We began with a stretch of the sugar-specific transcriptional regulator TrmB from Archaea, possibly one domain of the protein, and with an antibody Fv placed against it.

The target: MMQQPQAATLPAELNSPRAKLVYLYLSTHGGATLSELQDGLNMKKLSLYSILRTLTDQQLVARDADYYAPQ

The starting design, heavy chain and then light chain: VH: EVQLVESGGGLIQPGGSLRLSCSASEFSVRDAVLTWVRQAPGKGLEWVSIIFDDGDTLYADSVKGRFSISRDDSRNTLYLQMNSLRAEDTAVYYCARPRPITRNPDSPEGIEIWGQGTMVTVSS VL: QSALTQPPSASGSPGQSVTISCTGTRSNIGAGDSVSWYQQHPGKAPKLIISEVSKRPSGVPARFSGSKSGNRASLTVSGLQTEDEADYYCSSIEDETDSIVFGTGTKVTVL

Computed backbone of the complex, before any changes:
Amino acid sequence: MMQQPQAATLPAELNSPRAKLVYLYLSTHGGATLSELQDGLNMKKLSLYSILRTLTDQQLVARDADYYAPQ
Amino acid sequence: EVQLVESGGGLIQPGGSLRLSCSASEFSVRDAVLTWVRQAPGKGLEWVSIIFDDGDTLYADSVKGRFSISRDDSRNTLYLQMNSLRAEDTAVYYCARPRPITRNPDSPEGIEIWGQGTMVTVSS
Amino acid sequence: QSALTQPPSASGSPGQSVTISCTGTRSNIGAGDSVSWYQQHPGKAPKLIISEVSKRPSGVPARFSGSKSGNRASLTVSGLQTEDEADYYCSSIEDETDSIVFGTGTKVTVL
Repeated sequence: MMQQPQAATLPAELNSPRAKLVYLYLSTHGGATLSELQDGLNMKKLSLYSILRTLTDQQLVARDADYYAPQ
Repeated sequence: EVQLVESGGGLIQPGGSLRLSCSASEFSVRDAVLTWVRQAPGKGLEWVSIIFDDGDTLYADSVKGRFSISRDDSRNTLYLQMNSLRAEDTAVYYCARPRPITRNPDSPEGIEIWGQGTMVTVSS
Repeated sequence: QSALTQPPSASGSPGQSVTISCTGTRSNIGAGDSVSWYQQHPGKAPKLIISEVSKRPSGVPARFSGSKSGNRASLTVSGLQTEDEADYYCSSIEDETDSIVFGTGTKVTVL
């Protein structure tokens, strides 16, 4: 029911606080849709697309349609 | 070669309407994030609008409510419908695609592919 | 709609370095790593030379480099060549308005 917080290991290559926040959210929730990330982090679509692109390029996150999950 | 070719610019009076077209080749508009950027004569670049691969759209405040971005997958063409045109809308309008990627969706911030531009002049 | 602030001009002799600043706010440059730089020669469409603060697209010479600190981004053109004479624009995502914002532009002159 309630998602418990857990300590996630931040990759050293993440420099942006918002990229760290997105990665931590995905790691602690086991994945999320873009809409869930927007709502959960109160972040706008342009920023999320840019951050998710960076995380995916670094192979830290995988995308399937509108769903993103940690690798 | 990946190309974007704009058309439909011209001279129009204030209050008028104009529809710009942007034909894409070597990629499908359905799978892309696409944007319009304009440049008034002798001035800098100004972002106008974006359409995402899921169909969502965003607009600059200066055009919100007057301009509408859309695409036609069957014609592989992006459109910008411009209504209630004003003198300050006078610009070269570029159709553009953010940096394409091999395995990931386009990023909206790095605009790598640009058309040649089409000139819109709004004058009495 | 806000613009990022750039100096209107910069100049250098061949072989020298030129650095162009791009100053924004916490809600755009300061919010993440979405800074891009564009080169535009007269009568041509802009060309992307830097994305994600410091990344060069394929085919862009290594003498172009980018960085940022806080709300300010910088483009450095080292080993300046005559072909580098152009207008340069920075850009960033603006979180407050969910938009893309460009800088005011810098004309680089090669002396």

Residues were numbered straight along each chain as shown, not by an antibody scheme. No binding was measured for anything that follows; the structures and the verdicts alike came from computation.

The site was mostly helix. K45, L46, Y49, R53, T56 and D57 on the target formed its center, with R18 on another helix, K44 in a loop, and R63 and Y68 on strands. It mixed greasy and aromatic surface with many positive charges. In the starting model, heavy-chain F52 lay against K45, L46 and Y49, while heavy-chain D53, D54 and D56 faced R63 and K45. Light-chain D95 paired with R18. This was the first working design.

The first candidate carried D56V in heavy-chain CDR-H2, A31I in light-chain CDR-L1 and S99I in CDR-L3. It was strongly disfavored by the calculation, so the starting design stayed. Heavy-chain D56 had held a salt bridge to target K45; V56 only grazed Y49. Light-chain I31 gained contact with K44, while I99 touched nothing steadily. The binder also sat differently on the target. A likely part of the problem is that valine has no charge to offer a lysine.

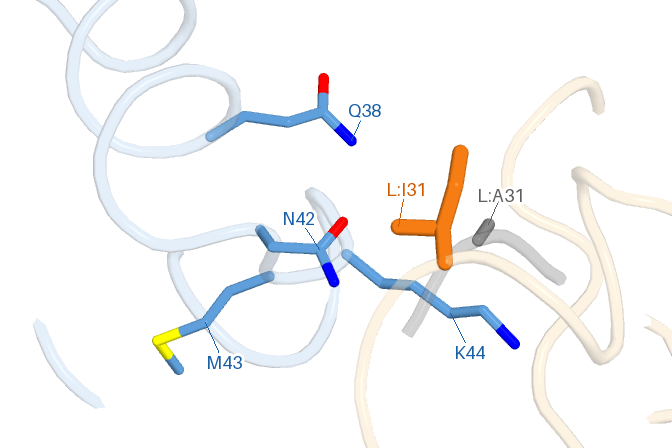
Light-chain A31I, old side chain gray and new one orange, near target residues Q38, N42, M43 and K44 in blue, with the old binder laid onto the new pose. Dashes in these pictures mark polar contacts in a single prediction; the text follows the consensus of the predictions, so the two can differ.

Next came F52Q in CDR-H2 and D106A in CDR-H3, both heavy-chain. By the score this candidate was level with the working design, which was kept. Heavy-chain Q52 held on to Y49 but gave up K45 and L46, and A106 made as little contact as D106 had. Nearby, heavy-chain D54 swapped its salt bridge with K45 for a hydrogen bond to Y49, and light-chain D98 gained one to the backbone of K45. Such gains may have offset the losses.

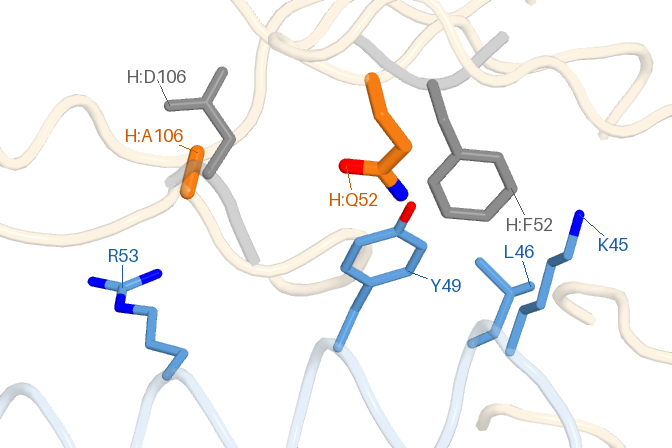
Heavy-chain F52Q and D106A, with target residues K45, L46, Y49 and R53.

Another candidate combined heavy-chain R99H and N104R, both in CDR-H3, with light-chain D95Q in CDR-L3. Predicted binding was essentially unchanged, and the working design stood. Heavy-chain R99 had made a backbone hydrogen bond to target R53 despite their matching charges; H99 hardly met it. R104 traded contacts with T56 and D57 for a backbone hydrogen bond to R63. Light-chain Q95 still reached R18 and S47, though without the salt bridge. New light-chain contacts, S34 to S50 and K55 to D57, may have balanced the account.

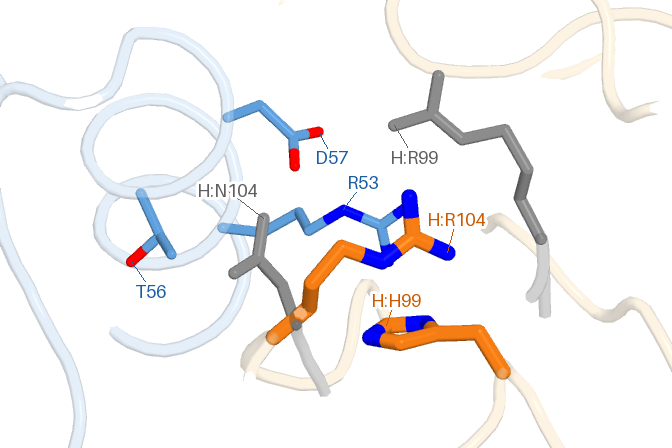
Heavy-chain N104R and R99H, with target residues R53, T56 and D57.

The following candidate paired V33T in CDR-H1 with F52Y in CDR-H2, again on the heavy chain. It was predicted to destabilize the complex badly and was dropped. V33 had rested on target Y49, and T33 had no steady partner. Y52 kept K45 and Y49 but lost L46. The binder shifted, and heavy-chain D53 and P108 both let go of Y49. Threonine is more polar than valine, which may suit the face of Y49 less well, but the two mutations cannot be separated here.

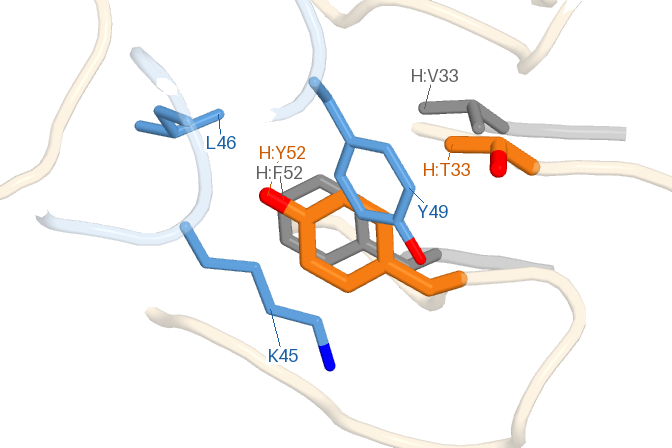
Heavy-chain F52Y and V33T, with target residues K45, L46 and Y49.

Then R99S in heavy-chain CDR-H3 was joined to I93T in light-chain CDR-L3. This candidate was inferior by the score, and the working design remained. S99 lost the backbone hydrogen bond to target R53 and found nothing steady in its place. T93 still touched L46, but the neighboring light-chain D95 lost its backbone hydrogen bond to K44. Threonine offers less greasy surface than isoleucine, a possible contributor.

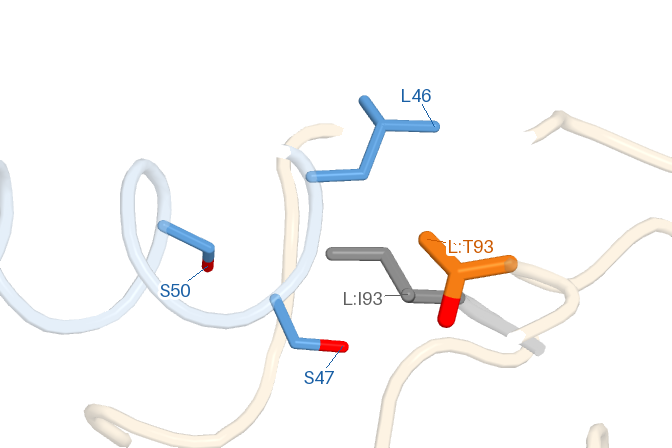
Light-chain I93T, with target residues L46, S47 and S50.

A further candidate held heavy-chain D54N in CDR-H2 and two light-chain mutations, S34G in CDR-L1 and I93M in CDR-L3. It was computed to be unfavorable and went no further. N54 replaced the salt bridge to target K45 with hydrogen bonds to Y49 and D66. G34 lost a slight contact with S50, while M93 kept L46 and added S50. Heavy-chain D53 and P108 lost Y49, and light-chain D95 lost its backbone hydrogen bond to K44. Asparagine is neutral, so the missing charge beside K45 is one plausible cost.

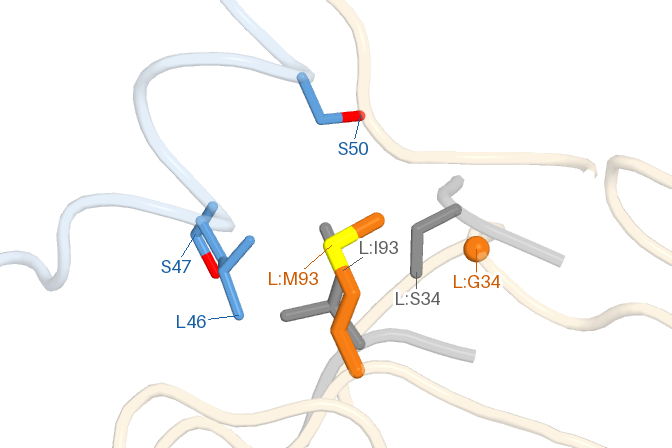
Light-chain I93M and S34G, with target residues L46, S47 and S50.

The next pair was R99P in heavy-chain CDR-H3 and D95E in light-chain CDR-L3. The candidate was superior by the score and became the new working design. P99 kept the backbone hydrogen bond to target R53 and now lay against it. E95 preserved every listed contact of D95: R18, K44 and S47. With a shift of the binder, heavy-chain I101 gained Y49, L52 and T56, although D53 lost its hydrogen bond to Y49, and S107 and P108 lost contacts too. The broader greasy contact of I101 is the likeliest benefit; neither mutation can claim it alone.

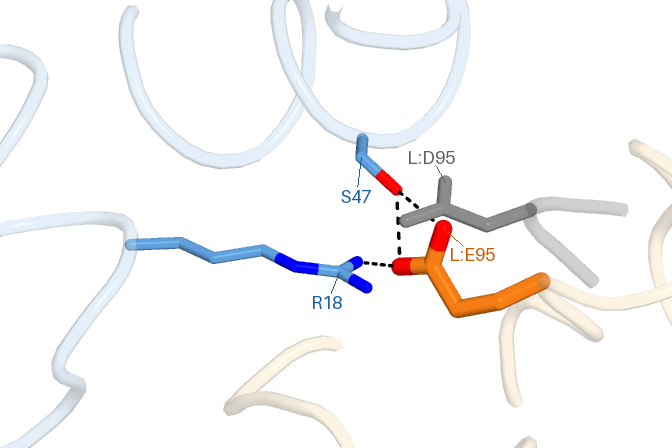
Light-chain D95E, with target residues R18 and S47.

On that new background, F52I in heavy-chain CDR-H2 was tried with S34M in light-chain CDR-L1. Predicted binding was much weaker, and the mutations were not carried forward. I52 touched only target K45, where F52 had also covered L46 and Y49. M34 did gain contact with S50, and light-chain D98 gained a hydrogen bond to the backbone of L46, but heavy-chain I101 lost its backbone hydrogen bond to R63. Isoleucine is greasy but smaller and not aromatic, which may explain the poorer cover.

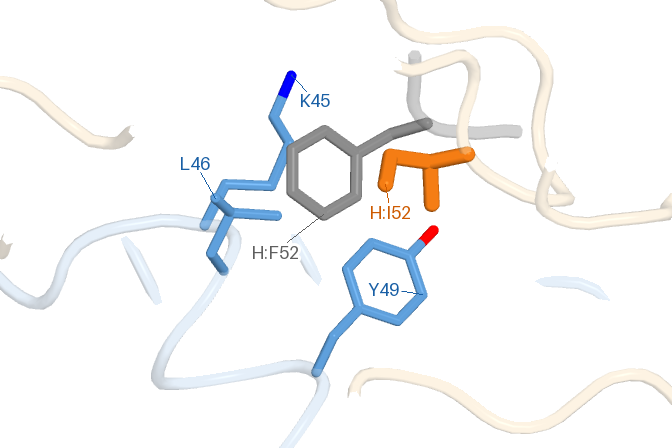
Heavy-chain F52I, with target residues K45, L46 and Y49.

Three mutations followed together: heavy-chain D53N in CDR-H2 and I101K in CDR-H3, and light-chain D98N in CDR-L3. The candidate was disfavored by the calculation, leaving the working design in place. D53 had formed a salt bridge with target R63; N53 only brushed Y49. I101 had touched Y49, L52, R53, T56, R63 and Y68, and K101 kept none of them. N98 still sat against K44. A lysine probably fits badly where isoleucine had met greasy surface between two arginines.

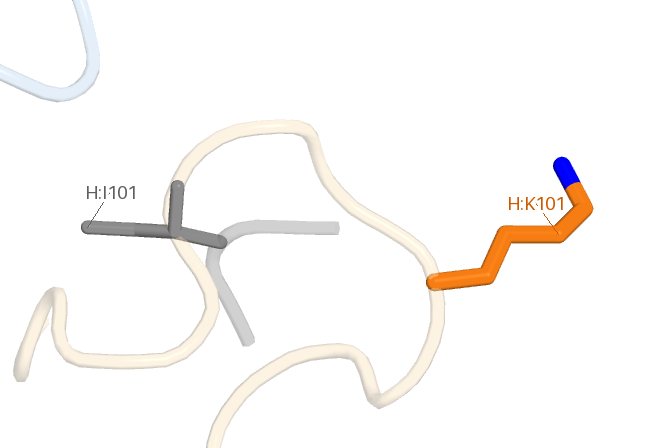
Heavy-chain I101K, with the old binder laid onto the new pose and no target residue close enough to be drawn.

F52Y returned in heavy-chain CDR-H2, this time with S34Y in light-chain CDR-L1. The result was far inferior by the score, and the working design held. No trustworthy placement came out of the modelling, so the contacts of Y52 and Y34 cannot be read. What had been there before was F52 on target K45, L46 and Y49, and S34 just reaching S50. The contacts don't explain this failure.

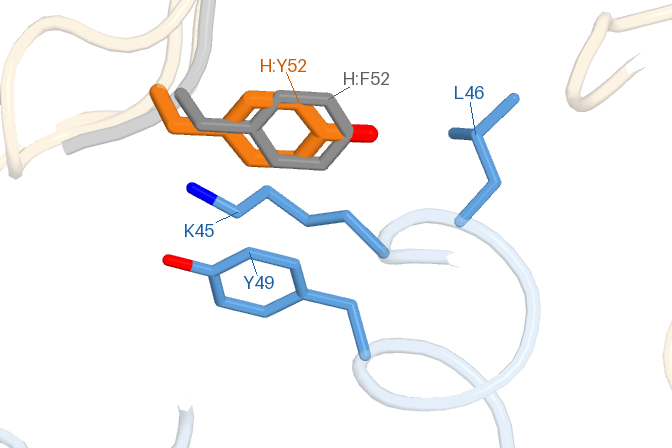
Heavy-chain F52Y, with target residues K45, L46 and Y49.

Another candidate brought F52D and D56Y, both in heavy-chain CDR-H2, and K55N in light-chain CDR-L2. It was computed to be highly unfavorable and was set aside. D52 made a salt bridge with target K45 and a hydrogen bond to Y49, but lost L46. Y56 touched K45 without the salt bridge D56 had made, and N55 lost K55's pairing with D57. The new charge at 52 may simply have replaced the one removed at 56, at the price of greasy contact.

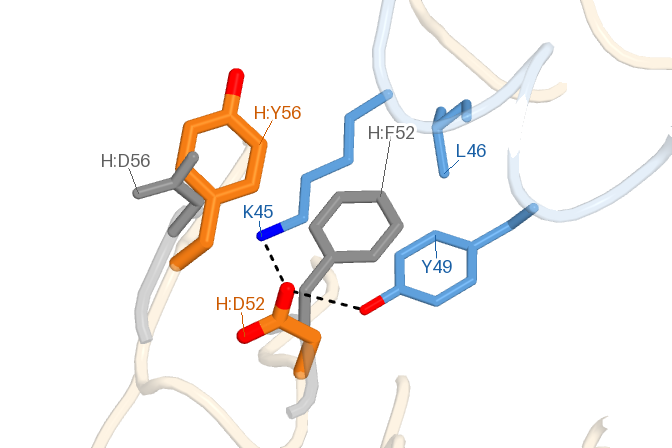
Heavy-chain F52D and D56Y, with target residues K45, L46 and Y49.

Then came P98E and P99R in heavy-chain CDR-H3, with E95D in light-chain CDR-L3; the latter two restored the starting residues. This candidate was predicted to stabilize the complex further, and it became the working design. P98 had made only slight contact with target R53, whereas E98 formed a salt bridge with it. R99 kept its backbone hydrogen bond to R53 and paired with D57, as light-chain K55 let D57 go. D95 held the same partners as E95. Heavy-chain D53 and I101 also gained hydrogen bonds to Y49. A negative charge facing R53 is a reasonable explanation.

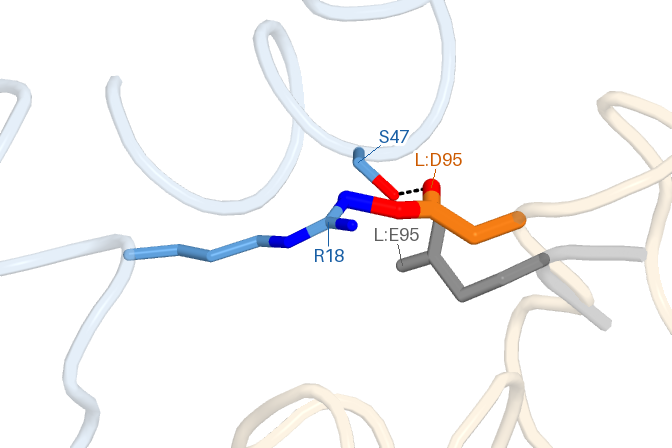
Light-chain E95D, with target residues R18 and S47.

Against this version, heavy-chain D53N in CDR-H2 was combined with light-chain G32R in CDR-L1. Predicted binding was weaker, and neither mutation was kept. N53 lost both the hydrogen bond to target Y49 and the salt bridge to R63. R32 gained a hydrogen bond to S47 but came close to R18, another positive charge. Light-chain E52 exchanged its hydrogen bond to T54 for a salt bridge with R53. Loss of charge opposite R63 and repulsion near R18 could both have counted.

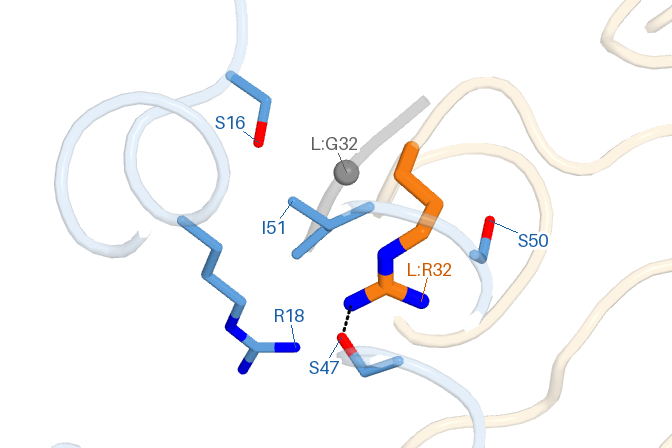
Light-chain G32R, with target residues S16, R18, S47, S50 and I51.

S28I and R30S, both in heavy-chain CDR-H1, made up the next candidate. The calculation saw no real difference, and the working design stayed as it was. Neither position had a steady target contact before or after, which fits the flat result.

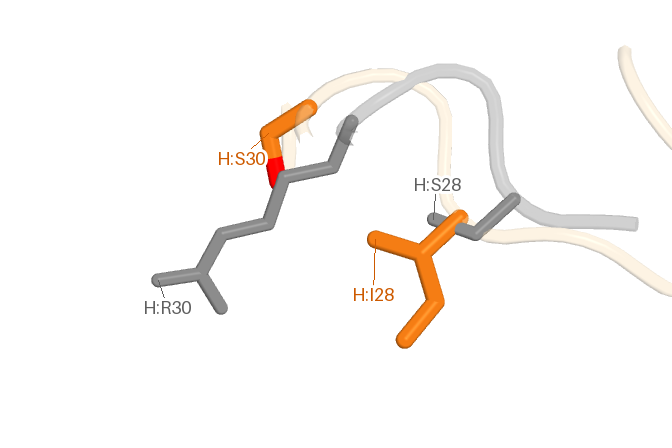
Heavy-chain S28I and R30S, with no target residue close enough to be drawn.

F52I was then tested beside D54G, both in heavy-chain CDR-H2. The pair was disfavored by the calculation and was not adopted. I52 kept target Y49 but lost K45 and L46, and G54 lost the salt bridge to K45. Heavy-chain I50 picked up L46, while light-chain E52 and I100 lost contacts with T54 and L46. Glycine has no side chain to pair with lysine, a probable part of the loss.

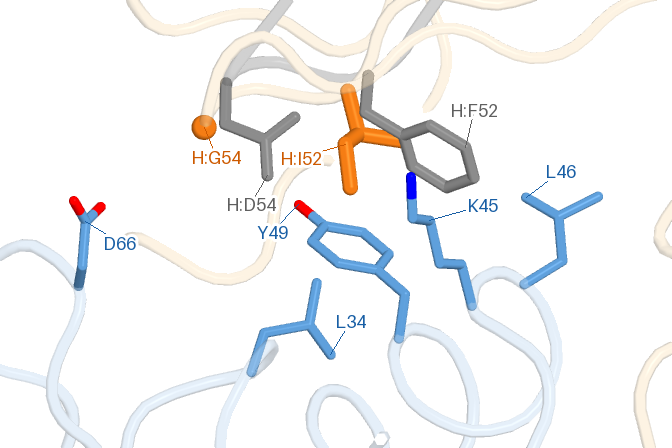
Heavy-chain F52I and D54G, with target residues L34, K45, L46, Y49 and D66.

The best design overall was therefore the one carrying heavy-chain E98, R99 and light-chain D95: VH: EVQLVESGGGLIQPGGSLRLSCSASEFSVRDAVLTWVRQAPGKGLEWVSIIFDDGDTLYADSVKGRFSISRDDSRNTLYLQMNSLRAEDTAVYYCARERPITRNPDSPEGIEIWGQGTMVTVSS VL: QSALTQPPSASGSPGQSVTISCTGTRSNIGAGDSVSWYQQHPGKAPKLIISEVSKRPSGVPARFSGSKSGNRASLTVSGLQTEDEADYYCSSIEDETDSIVFGTGTKVTVL

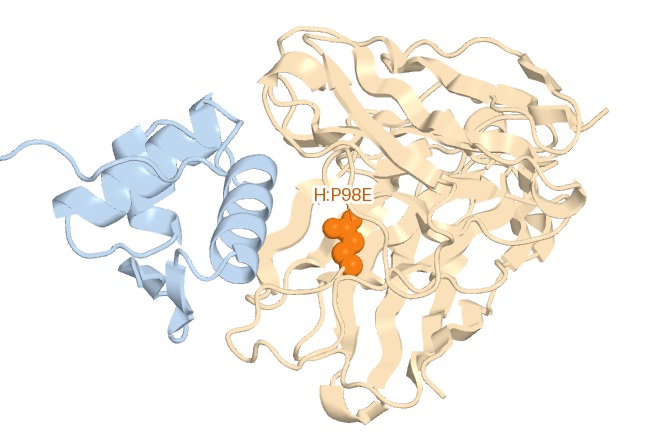
The whole final complex, target pale blue and binder pale orange, with the side chain that differs from the start, heavy-chain E98, as orange spheres.

It differed from the starting design by P98E alone, since positions 99 and 95 had gone out and come back. That comparison isolates the mutation, and its predicted gain over the start was large.

So what did this target want? The predictions favored negative charge against its lysines and arginines: heavy-chain E98 toward R53, D53 toward R63, and D54 and D56 toward K45. Every replacement tried at 53, 54 and 56 fared worse, though always alongside other mutations. Light-chain position 95 wanted a side chain that reached R18 and S47; aspartate and glutamate both served, and glutamine was tolerated in a mixed candidate.

Greasy contact mattered too. Phenylalanine remained the favored choice at heavy-chain 52, over L46 and Y49. Tyrosine, isoleucine and aspartate all appeared in losing candidates, but glutamine broke even, so an aromatic ring is not proven essential. The predictions also favored keeping heavy-chain V33 and I101 and light-chain I93, with the same caution about combined mutations. Heavy-chain 99 was more forgiving: proline and arginine both appeared in improved designs, histidine in a neutral one, and serine in a poorer one.

The things to avoid, on these predictions, were stripping charge from CDR-H2, putting lysine at heavy-chain 101, and adding positive charge near R18. Enlarging light-chain S34 also looked risky, though never tested alone. Heavy-chain 28 and 30, away from the target, offered little to gain.